The target is a DUF3592 domain-containing protein from Flavobacterium.

Target sequence: MTGVLYLMGLKSWNNRLKEIAFIKQDFGITKGIVTKKKTYKGHSVSLQYFVEGIFYEGKDGFDKKYQNDFEEGDSITIKYSRIKPELIINQFNTNY

Starting nanobody, numbered sequentially along its chain: QVQLVESGGRLVQTGGSLRLSCAASGDVSSINAMGWFRQAPGKEREFVAAIPWQTEVTYYADSVAGRFTISRDNAKNTVALQMNSLKPEDTAIYYCAAYPNGKRPSSEKYWGQGTQVTVSS

In silico complex, binder last:
Amino acid sequence: MTGVLYLMGLKSWNNRLKEIAFIKQDFGITKGIVTKKKTYKGHSVSLQYFVEGIFYEGKDGFDKKYQNDFEEGDSITIKYSRIKPELIINQFNTNY
Amino acid sequence: QVQLVESGGRLVQTGGSLRLSCAASGDVSSINAMGWFRQAPGKEREFVAAIPWQTEVTYYADSVAGRFTISRDNAKNTVALQMNSLKPEDTAIYYCAAYPNGKRPSSEKYWGQGTQVTVSS
Repeated sequence: MTGVLYLMGLKSWNNRLKEIAFIKQDFGITKGIVTKKKTYKGHSVSLQYFVEGIFYEGKDGFDKKYQNDFEEGDSITIKYSRIKPELIINQFNTNY
Repeated sequence: QVQLVESGGRLVQTGGSLRLSCAASGDVSSINAMGWFRQAPGKEREFVAAIPWQTEVTYYADSVAGRFTISRDNAKNTVALQMNSLKPEDTAIYYCAAYPNGKRPSSEKYWGQGTQVTVSS
């Protein structure tokens, strides 16, 4: 069981790195509205945003040092993939 | 069960300004956002601007950014589109749209009847 969880963690990390590289190849910039911020058991943010008239929801992490820099209801800057706009990275996710 | 009624479309000269208005009625609590789309003859309907119901954040198509301003009056359940520096390419039927709650991602919208904007040379 422990080895399976470890391998699943490595696969999840590798998938996220590929998504971030994919976003960086061809991205747009927009404002996302924070609908949920989690600081318990991790650091994640849920966002709503528009791309060309289509309403999206996305989720991302953020660096712990910025946890007090934004709140639910705030707008924050996001990069989105022009090919798959549901893939996003926000301004407070600086580890990439 | 949301009804949308646009007004304000007319003929204007190139470089002119125009303000469109859209009133929402019925079950307005079922809306997340409102916006504007437009359709020129022989073209598909395209996004112009949107404003979510609960925030001051606004969204614009690149072709109108800096020239058009969307605003909202929650007391009257209306949105407006201020259009400045109009060009012949802005000629279209302008449609008000409302985005229903609980649809993600959604192409389903409530639509108004449209209002004609014509920009002459």

All structures and effects on binding described here are computed predictions, not measurements.

## Step 1: V57I and Y59H

V57I with Y59H versus the parent, here the starting nanobody: in predicted binding, advantage to the parent. In the parent's CDR2, V57 rests against target I33, while Y59 lies against target Y49 and F50 and hydrogen-bonds to the backbone of K31. The variant cannot be placed reliably. Histidine may be too short to reproduce the tyrosine's bond, although either substitution could be responsible.

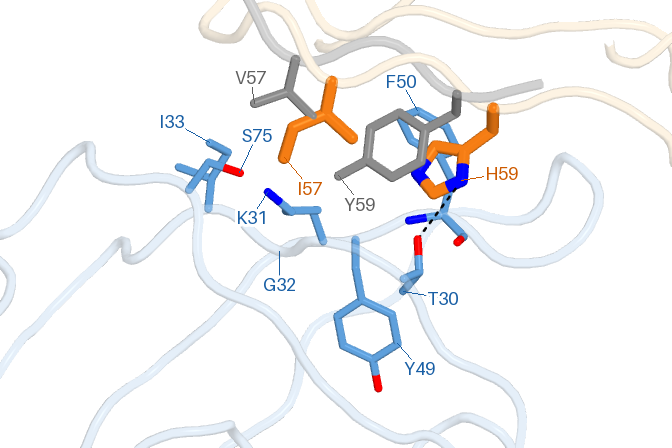
V57I and Y59H near target K31, I33, Y49 and F50, with old side chains in gray, new ones in orange and target residues in blue. In every panel, a dashed line is a polar contact in that particular model; the text goes by what most predictions agree on, which may be fewer bonds.

## Step 2: Y99T

Y99T makes a worse predicted binder. Y99, in CDR3, touches target F50 and hydrogen-bonds to the backbone of the target's loop residue G53. With threonine, no dependable binding geometry emerges. Threonine keeps a hydroxyl but holds it close to the main chain, so the reach and broad surface of the ring are probably what is missed.

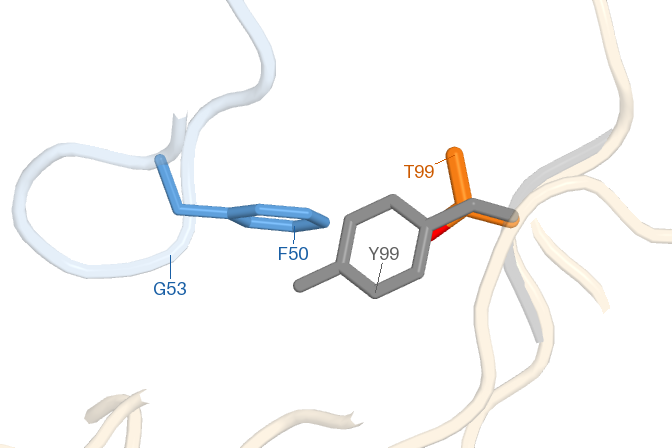
Y99T near target F50 and G53, with the variant laid onto the parent's pose.

## Step 3: R104Q and P105F

Think of R104Q with P105F as roughly neutral for predicted binding. In CDR3, R104 touches target F55 and forms a salt bridge with E57; glutamine keeps only a contact with E57. P105 merely grazes target I54 and F55, whereas phenylalanine meets Y56 and E86 and makes a main-chain hydrogen bond with F55. Binder V57 also gains target K31. Gains and losses may cancel, and the parent stays.

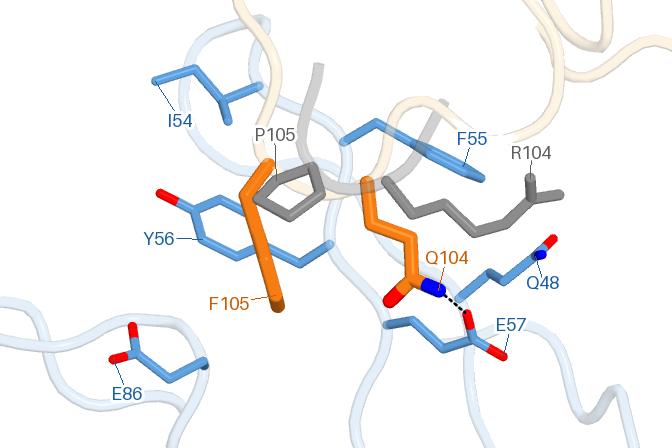
R104Q and P105F near target F55, Y56, E57 and E86.

## Step 4: P52K

P52K versus the parent: the predicted advantage goes to the parent. P52, in CDR2, sits against target I33, a compact ring on a branched hydrocarbon. The lysine variant has no trustworthy pose. A long, charged side chain plausibly suits this nonpolar spot poorly, and removing proline may also loosen the loop.

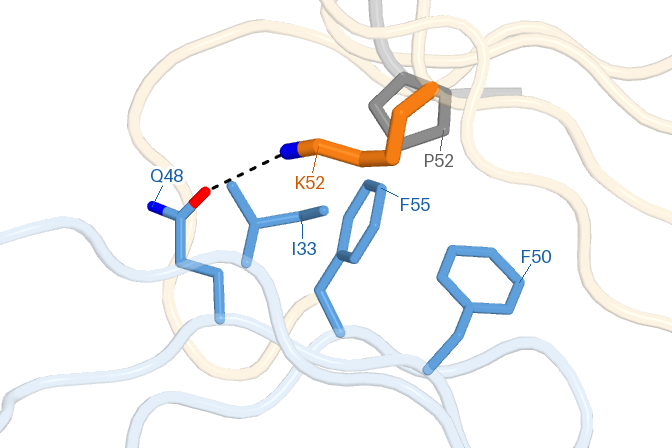
P52K near target I33, F50 and F55.

## Step 5: A33Y and P52R

A33Y with P52R gives a worse binder in the prediction. Binder A33, in CDR1, touches target F50, and P52 touches target I33. Both small residues become large ones, and the variant's position on the target is uncertain. Crowding is a reasonable inference, but the two effects cannot be separated.

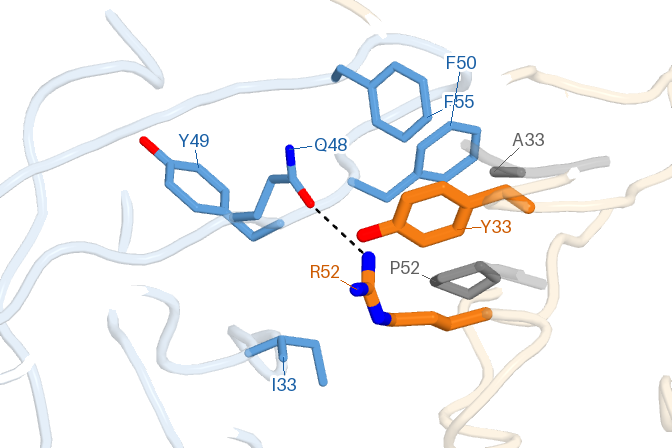
A33Y and P52R near target I33, F50 and F55.

## Step 6: T55V

Think of T55V as a neutral substitution for expected binding. Threonine and valine have nearly the same shape, and each contacts target I33 from CDR2. Exchanging the hydroxyl for a methyl makes little difference, which suggests that shape matters more here than polarity. The parent is retained.

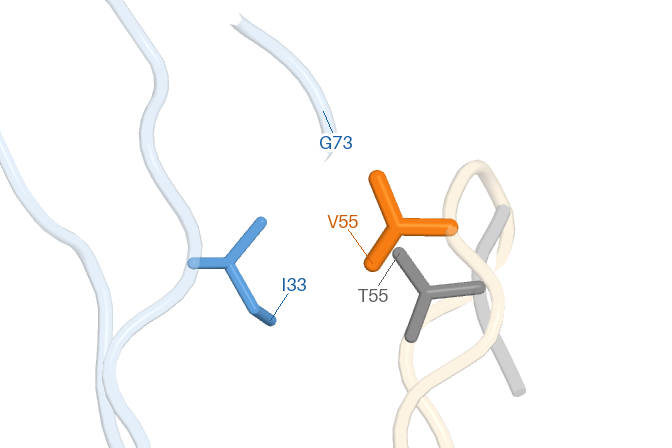
T55V near target I33.

## Step 7: R104L

R104L versus the parent: a large advantage to the variant in predicted binding. Leucine gives up the salt bridge with target E57, but still touches F55 and E57 and adds Q48 and Y56. Nearby, binder S106 gains hydrogen bonds to the backbone of target F55, from both its main chain and its side chain. Binder Y59 also gains contact with target K31.

An exposed salt bridge often contributes little, because water competes for both charges. Leucine probably fits this aromatic stretch more closely and lets CDR3 settle against the target's strand. Removing the charge seems insufficient by itself, since glutamine brought no net gain in step 3, albeit alongside P105F. R104L is carried forward as the new parent.

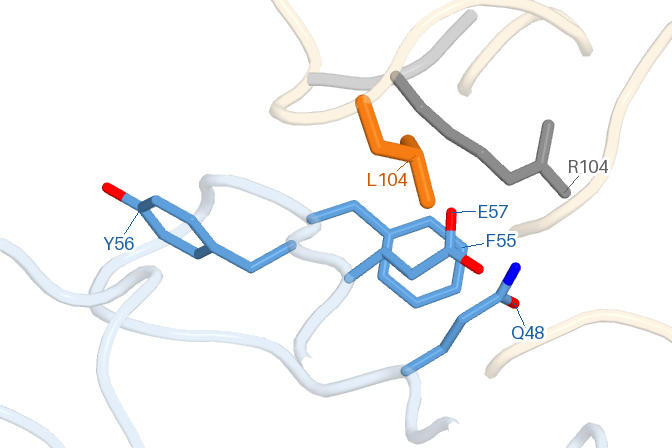
R104L near target Q48, F55, Y56 and E57.

## Step 8: G102P

G102P yields a far worse predicted binder. G102, in CDR3, has no persistent contact with the target, yet the proline variant cannot be docked with confidence. Contacts do not explain this. Glycine allows backbone angles that proline forbids, so the loop may need that freedom to present L104 and S106.

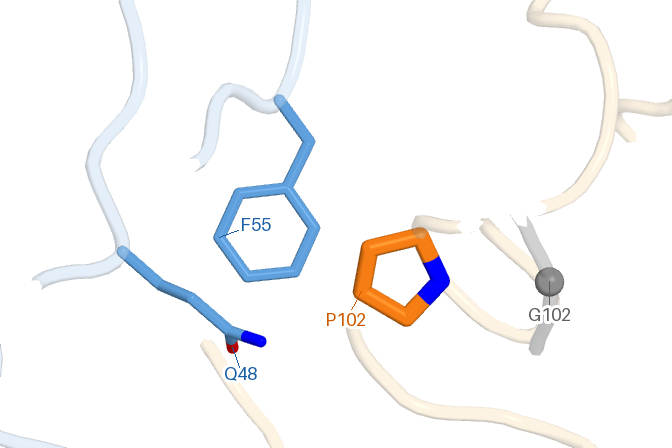
G102P near target Q48 and F55, with the variant laid onto the parent's pose.

## Step 9: N101R and G102P

Think of N101R with G102P as a large downgrade to predicted binding. Neither position steadily touches the target, before or after. Elsewhere, binder Y99 gains target F55, but Y59 loses target Y49, and S106 loses its side-chain hydrogen bond and packing with F55. This fits a distorted CDR3. G102P was already costly alone, and arginine does not rescue it.

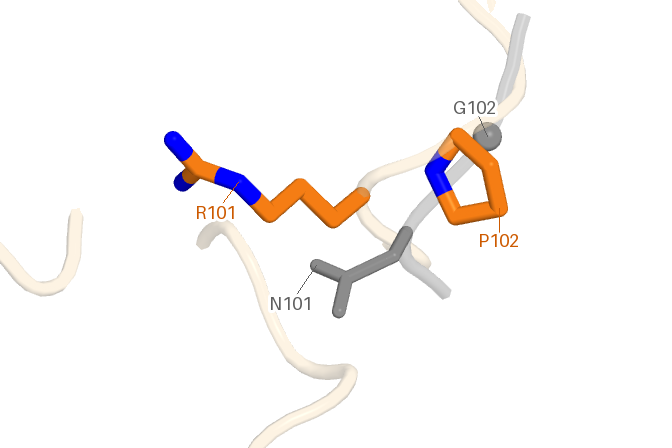
N101R and G102P, with no target residue close enough to be drawn.

## Step 10: T55G and P105S

T55G with P105S versus the parent: the parent is far ahead in predicted binding. Glycine only brushes target I33, where T55 made firm contact, and serine loses the contact that P105 now makes with target Y56. Binder P52 also loses target F50, and S106 its main-chain hydrogen bond with F55. Both substitutions remove surface and add flexibility, so either could loosen the fit.

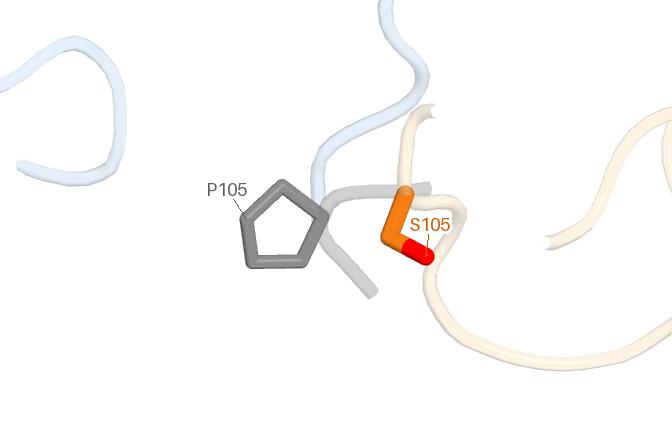
P105S, with the old binder laid onto the new pose and no target residue close enough to be drawn.

## Step 11: Q54L

Q54L brings essentially no change in predicted binding. Neither glutamine nor leucine at this CDR2 position keeps up a contact with the target. Added hydrophobicity presumably earns nothing without a surface to cover, and the parent remains.

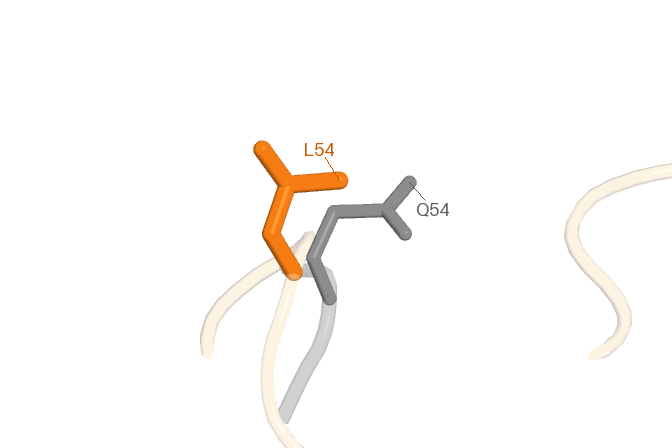
Q54L, with no target residue close enough to be drawn.

## Step 12: P52I

Think of P52I as a downgrade to modelled binding. In the current parent, P52 touches target I33, F50 and F55, and isoleucine reaches the same residues. The losses appear elsewhere: binder T55 leaves target I33, and Y59 leaves target Y49. Since both a charged and a nonpolar replacement fall short, proline's compactness or its restraint on CDR2 is probably what counts.

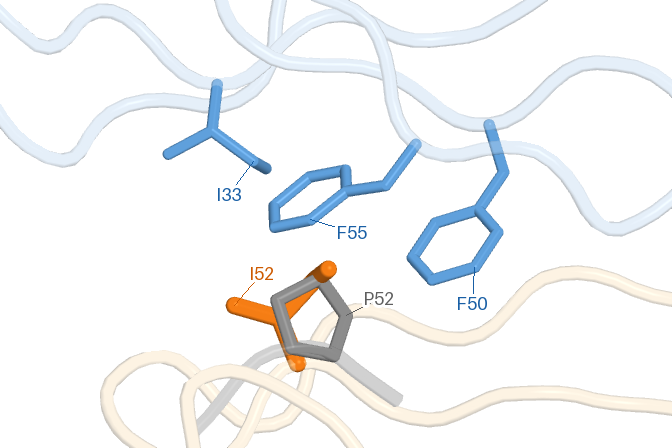
P52I near target I33, F50 and F55.

## Step 13: Y99E

Y99E versus the parent: by a wide margin, the parent is predicted to bind better. Y99 lies against target F50 and G53 and hydrogen-bonds to the G53 backbone. With glutamate, the complex has no reliable arrangement. Like threonine, glutamate lacks the ring, and it may also bring an unwelcome charge close to a nonpolar surface.

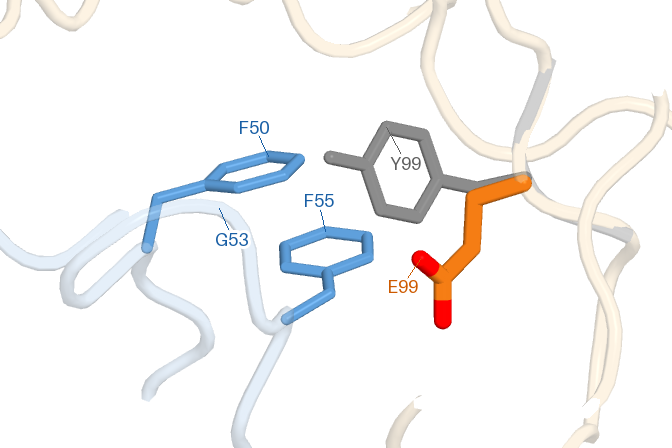
Y99E near target F50, G53 and F55, with the variant laid onto the parent's pose.

## Step 14: S106I

S106I is expected to be a much worse binder. Isoleucine preserves the main-chain hydrogen bond with target F55, but loses serine's side-chain bond to that residue's backbone, along with the packing against it. The exposed edge of a strand offers polar groups, and a small hydroxyl seems to suit them much better than a bulky hydrocarbon.

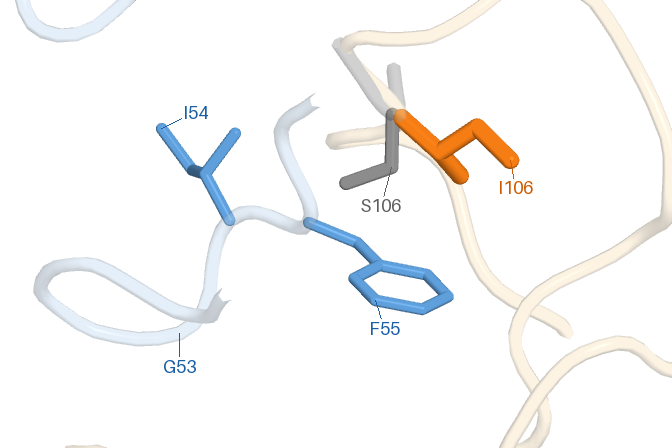
S106I near target G53, I54 and F55.

## Step 15: N32V and Y99W

Think of N32V with Y99W as a downgrade in predicted binding. In CDR1, valine touches target F55, as N32 does. Tryptophan keeps the tyrosine's contacts with target F50 and G53, including the hydrogen bond to the backbone. The unchanged contacts leave the decline unexplained, and it cannot be assigned to either substitution.

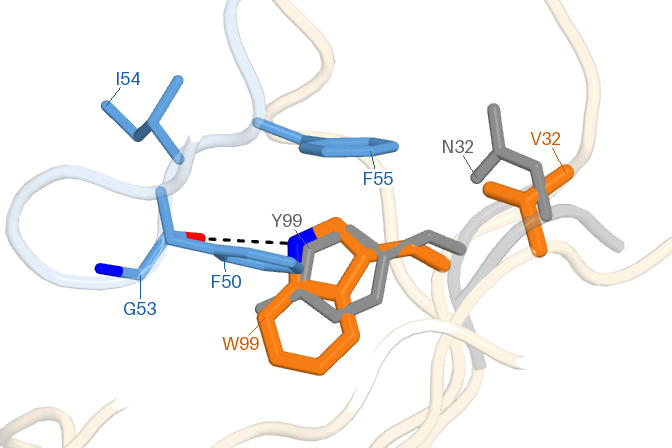
N32V and Y99W near target F50, G53 and F55.

## Step 16: Y59L and Y99G

Y59L with Y99G versus the parent: a large predicted advantage to the parent. Y59 touches target K31, Y49 and F50, Y99 touches F50 and G53, and each hydrogen-bonds to the target's backbone. Neither leucine nor glycine can make such a side-chain bond, and no credible pose remains. The tyrosines probably serve as anchors, though their separate contributions are not resolved here.

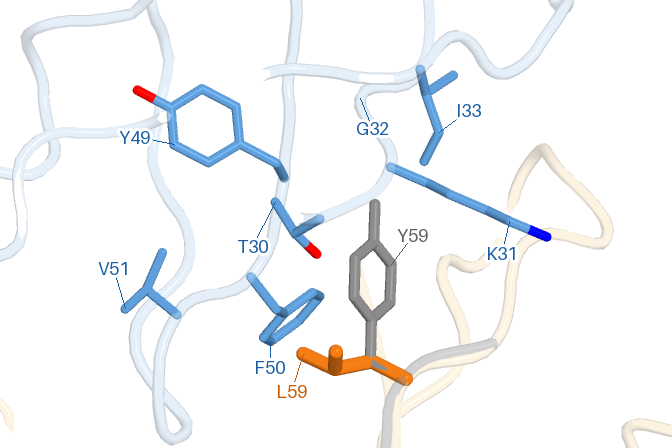
Y59L near target K31, Y49 and F50, with the variant laid onto the parent's pose.

## Step 17: N32Q and W53K

N32Q with W53K makes a better predicted binder. Glutamine touches target F55, just as asparagine does, while position 53 in CDR2 has no lasting target contact as either tryptophan or lysine. The contacts therefore do not account for the gain. The longer amide might fit F55 better, or lysine might suit an exposed position, but neither is tested alone. Both substitutions pass into the new parent.

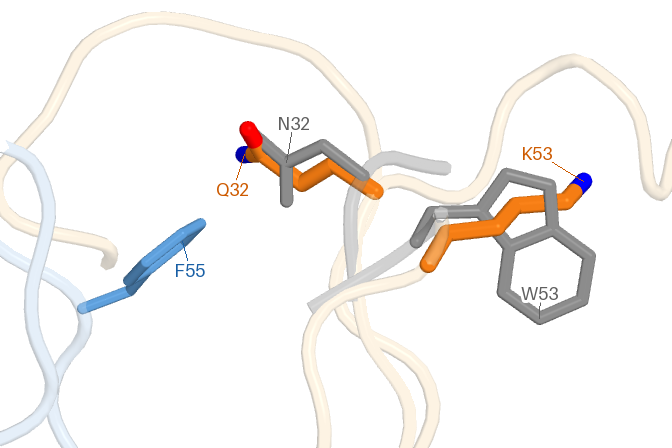
N32Q and W53K, with target F55 drawn.

## Step 18: P52I and V57L

Think of P52I with V57L as a major downgrade to predicted binding. Isoleucine keeps proline's contacts with target F50 and F55 but loses I33. Leucine keeps valine's contact with I33 and extends to target K31 and S75. Touching more residues need not mean fitting better, and the larger pair may displace CDR2. P52I was unfavorable in an earlier parent, so leucine's share is uncertain. The parent stands.

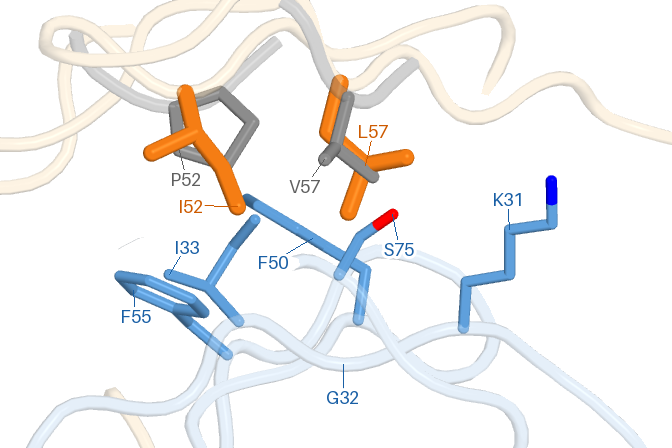
P52I and V57L near target K31, I33, F50, F55 and S75.

## The resulting design

The best design overall is the parent from step 17, carrying N32Q, W53K and R104L. It is predicted to bind far better than the starting nanobody, with a confidently modelled interface.

Final sequence: QVQLVESGGRLVQTGGSLRLSCAASGDVSSIQAMGWFRQAPGKEREFVAAIPKQTEVTYYADSVAGRFTISRDNAKNTVALQMNSLKPEDTAIYYCAAYPNGKLPSSEKYWGQGTQVTVSS

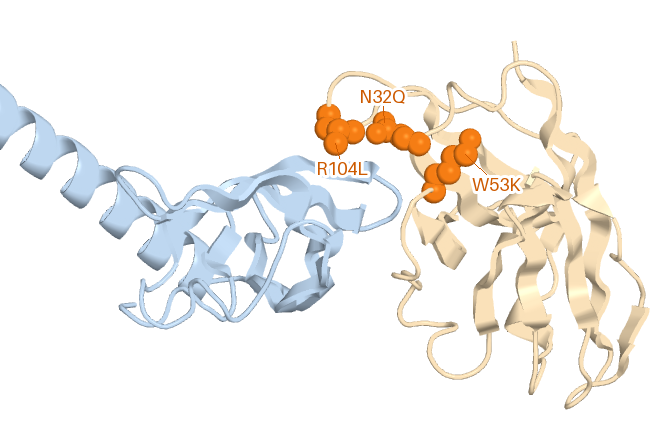
The whole final complex, with the target in pale blue, the binder in pale orange and the side chains that differ from the start as orange spheres.

## What this target wants

The predictions favor a binder that covers the target's nonpolar I33, F50 and F55 while hydrogen-bonding to the backbone at K31, G53 and F55. On the binder, tyrosines at 59 and 99 supply both broad surface and backbone bonds, and no variant replacing either matches its parent. In CDR3, leucine at 104 is strongly preferred to arginine, despite the lost salt bridge, and serine at 106 supplies a small hydroxyl for the strand edge. P105 rests on target Y56.

Compact residues appear to suit the rest of the patch: binder A33 and A50 against target F50, and P52, V57 and either threonine or valine at 55 against target I33. Framework residues F37 and F47 meet the target's loop at G53, with F47 also touching E52, but neither is varied. Q32 and K53 are favored as a pair.

The predictions argue against replacing P52, putting proline at 102, placing a bulky hydrocarbon at 106, giving up the ring at 99, or trimming 55 and 105 together. Extra hydrophobicity appears to help only where it fits the target and leaves the backbone hydrogen bonds intact.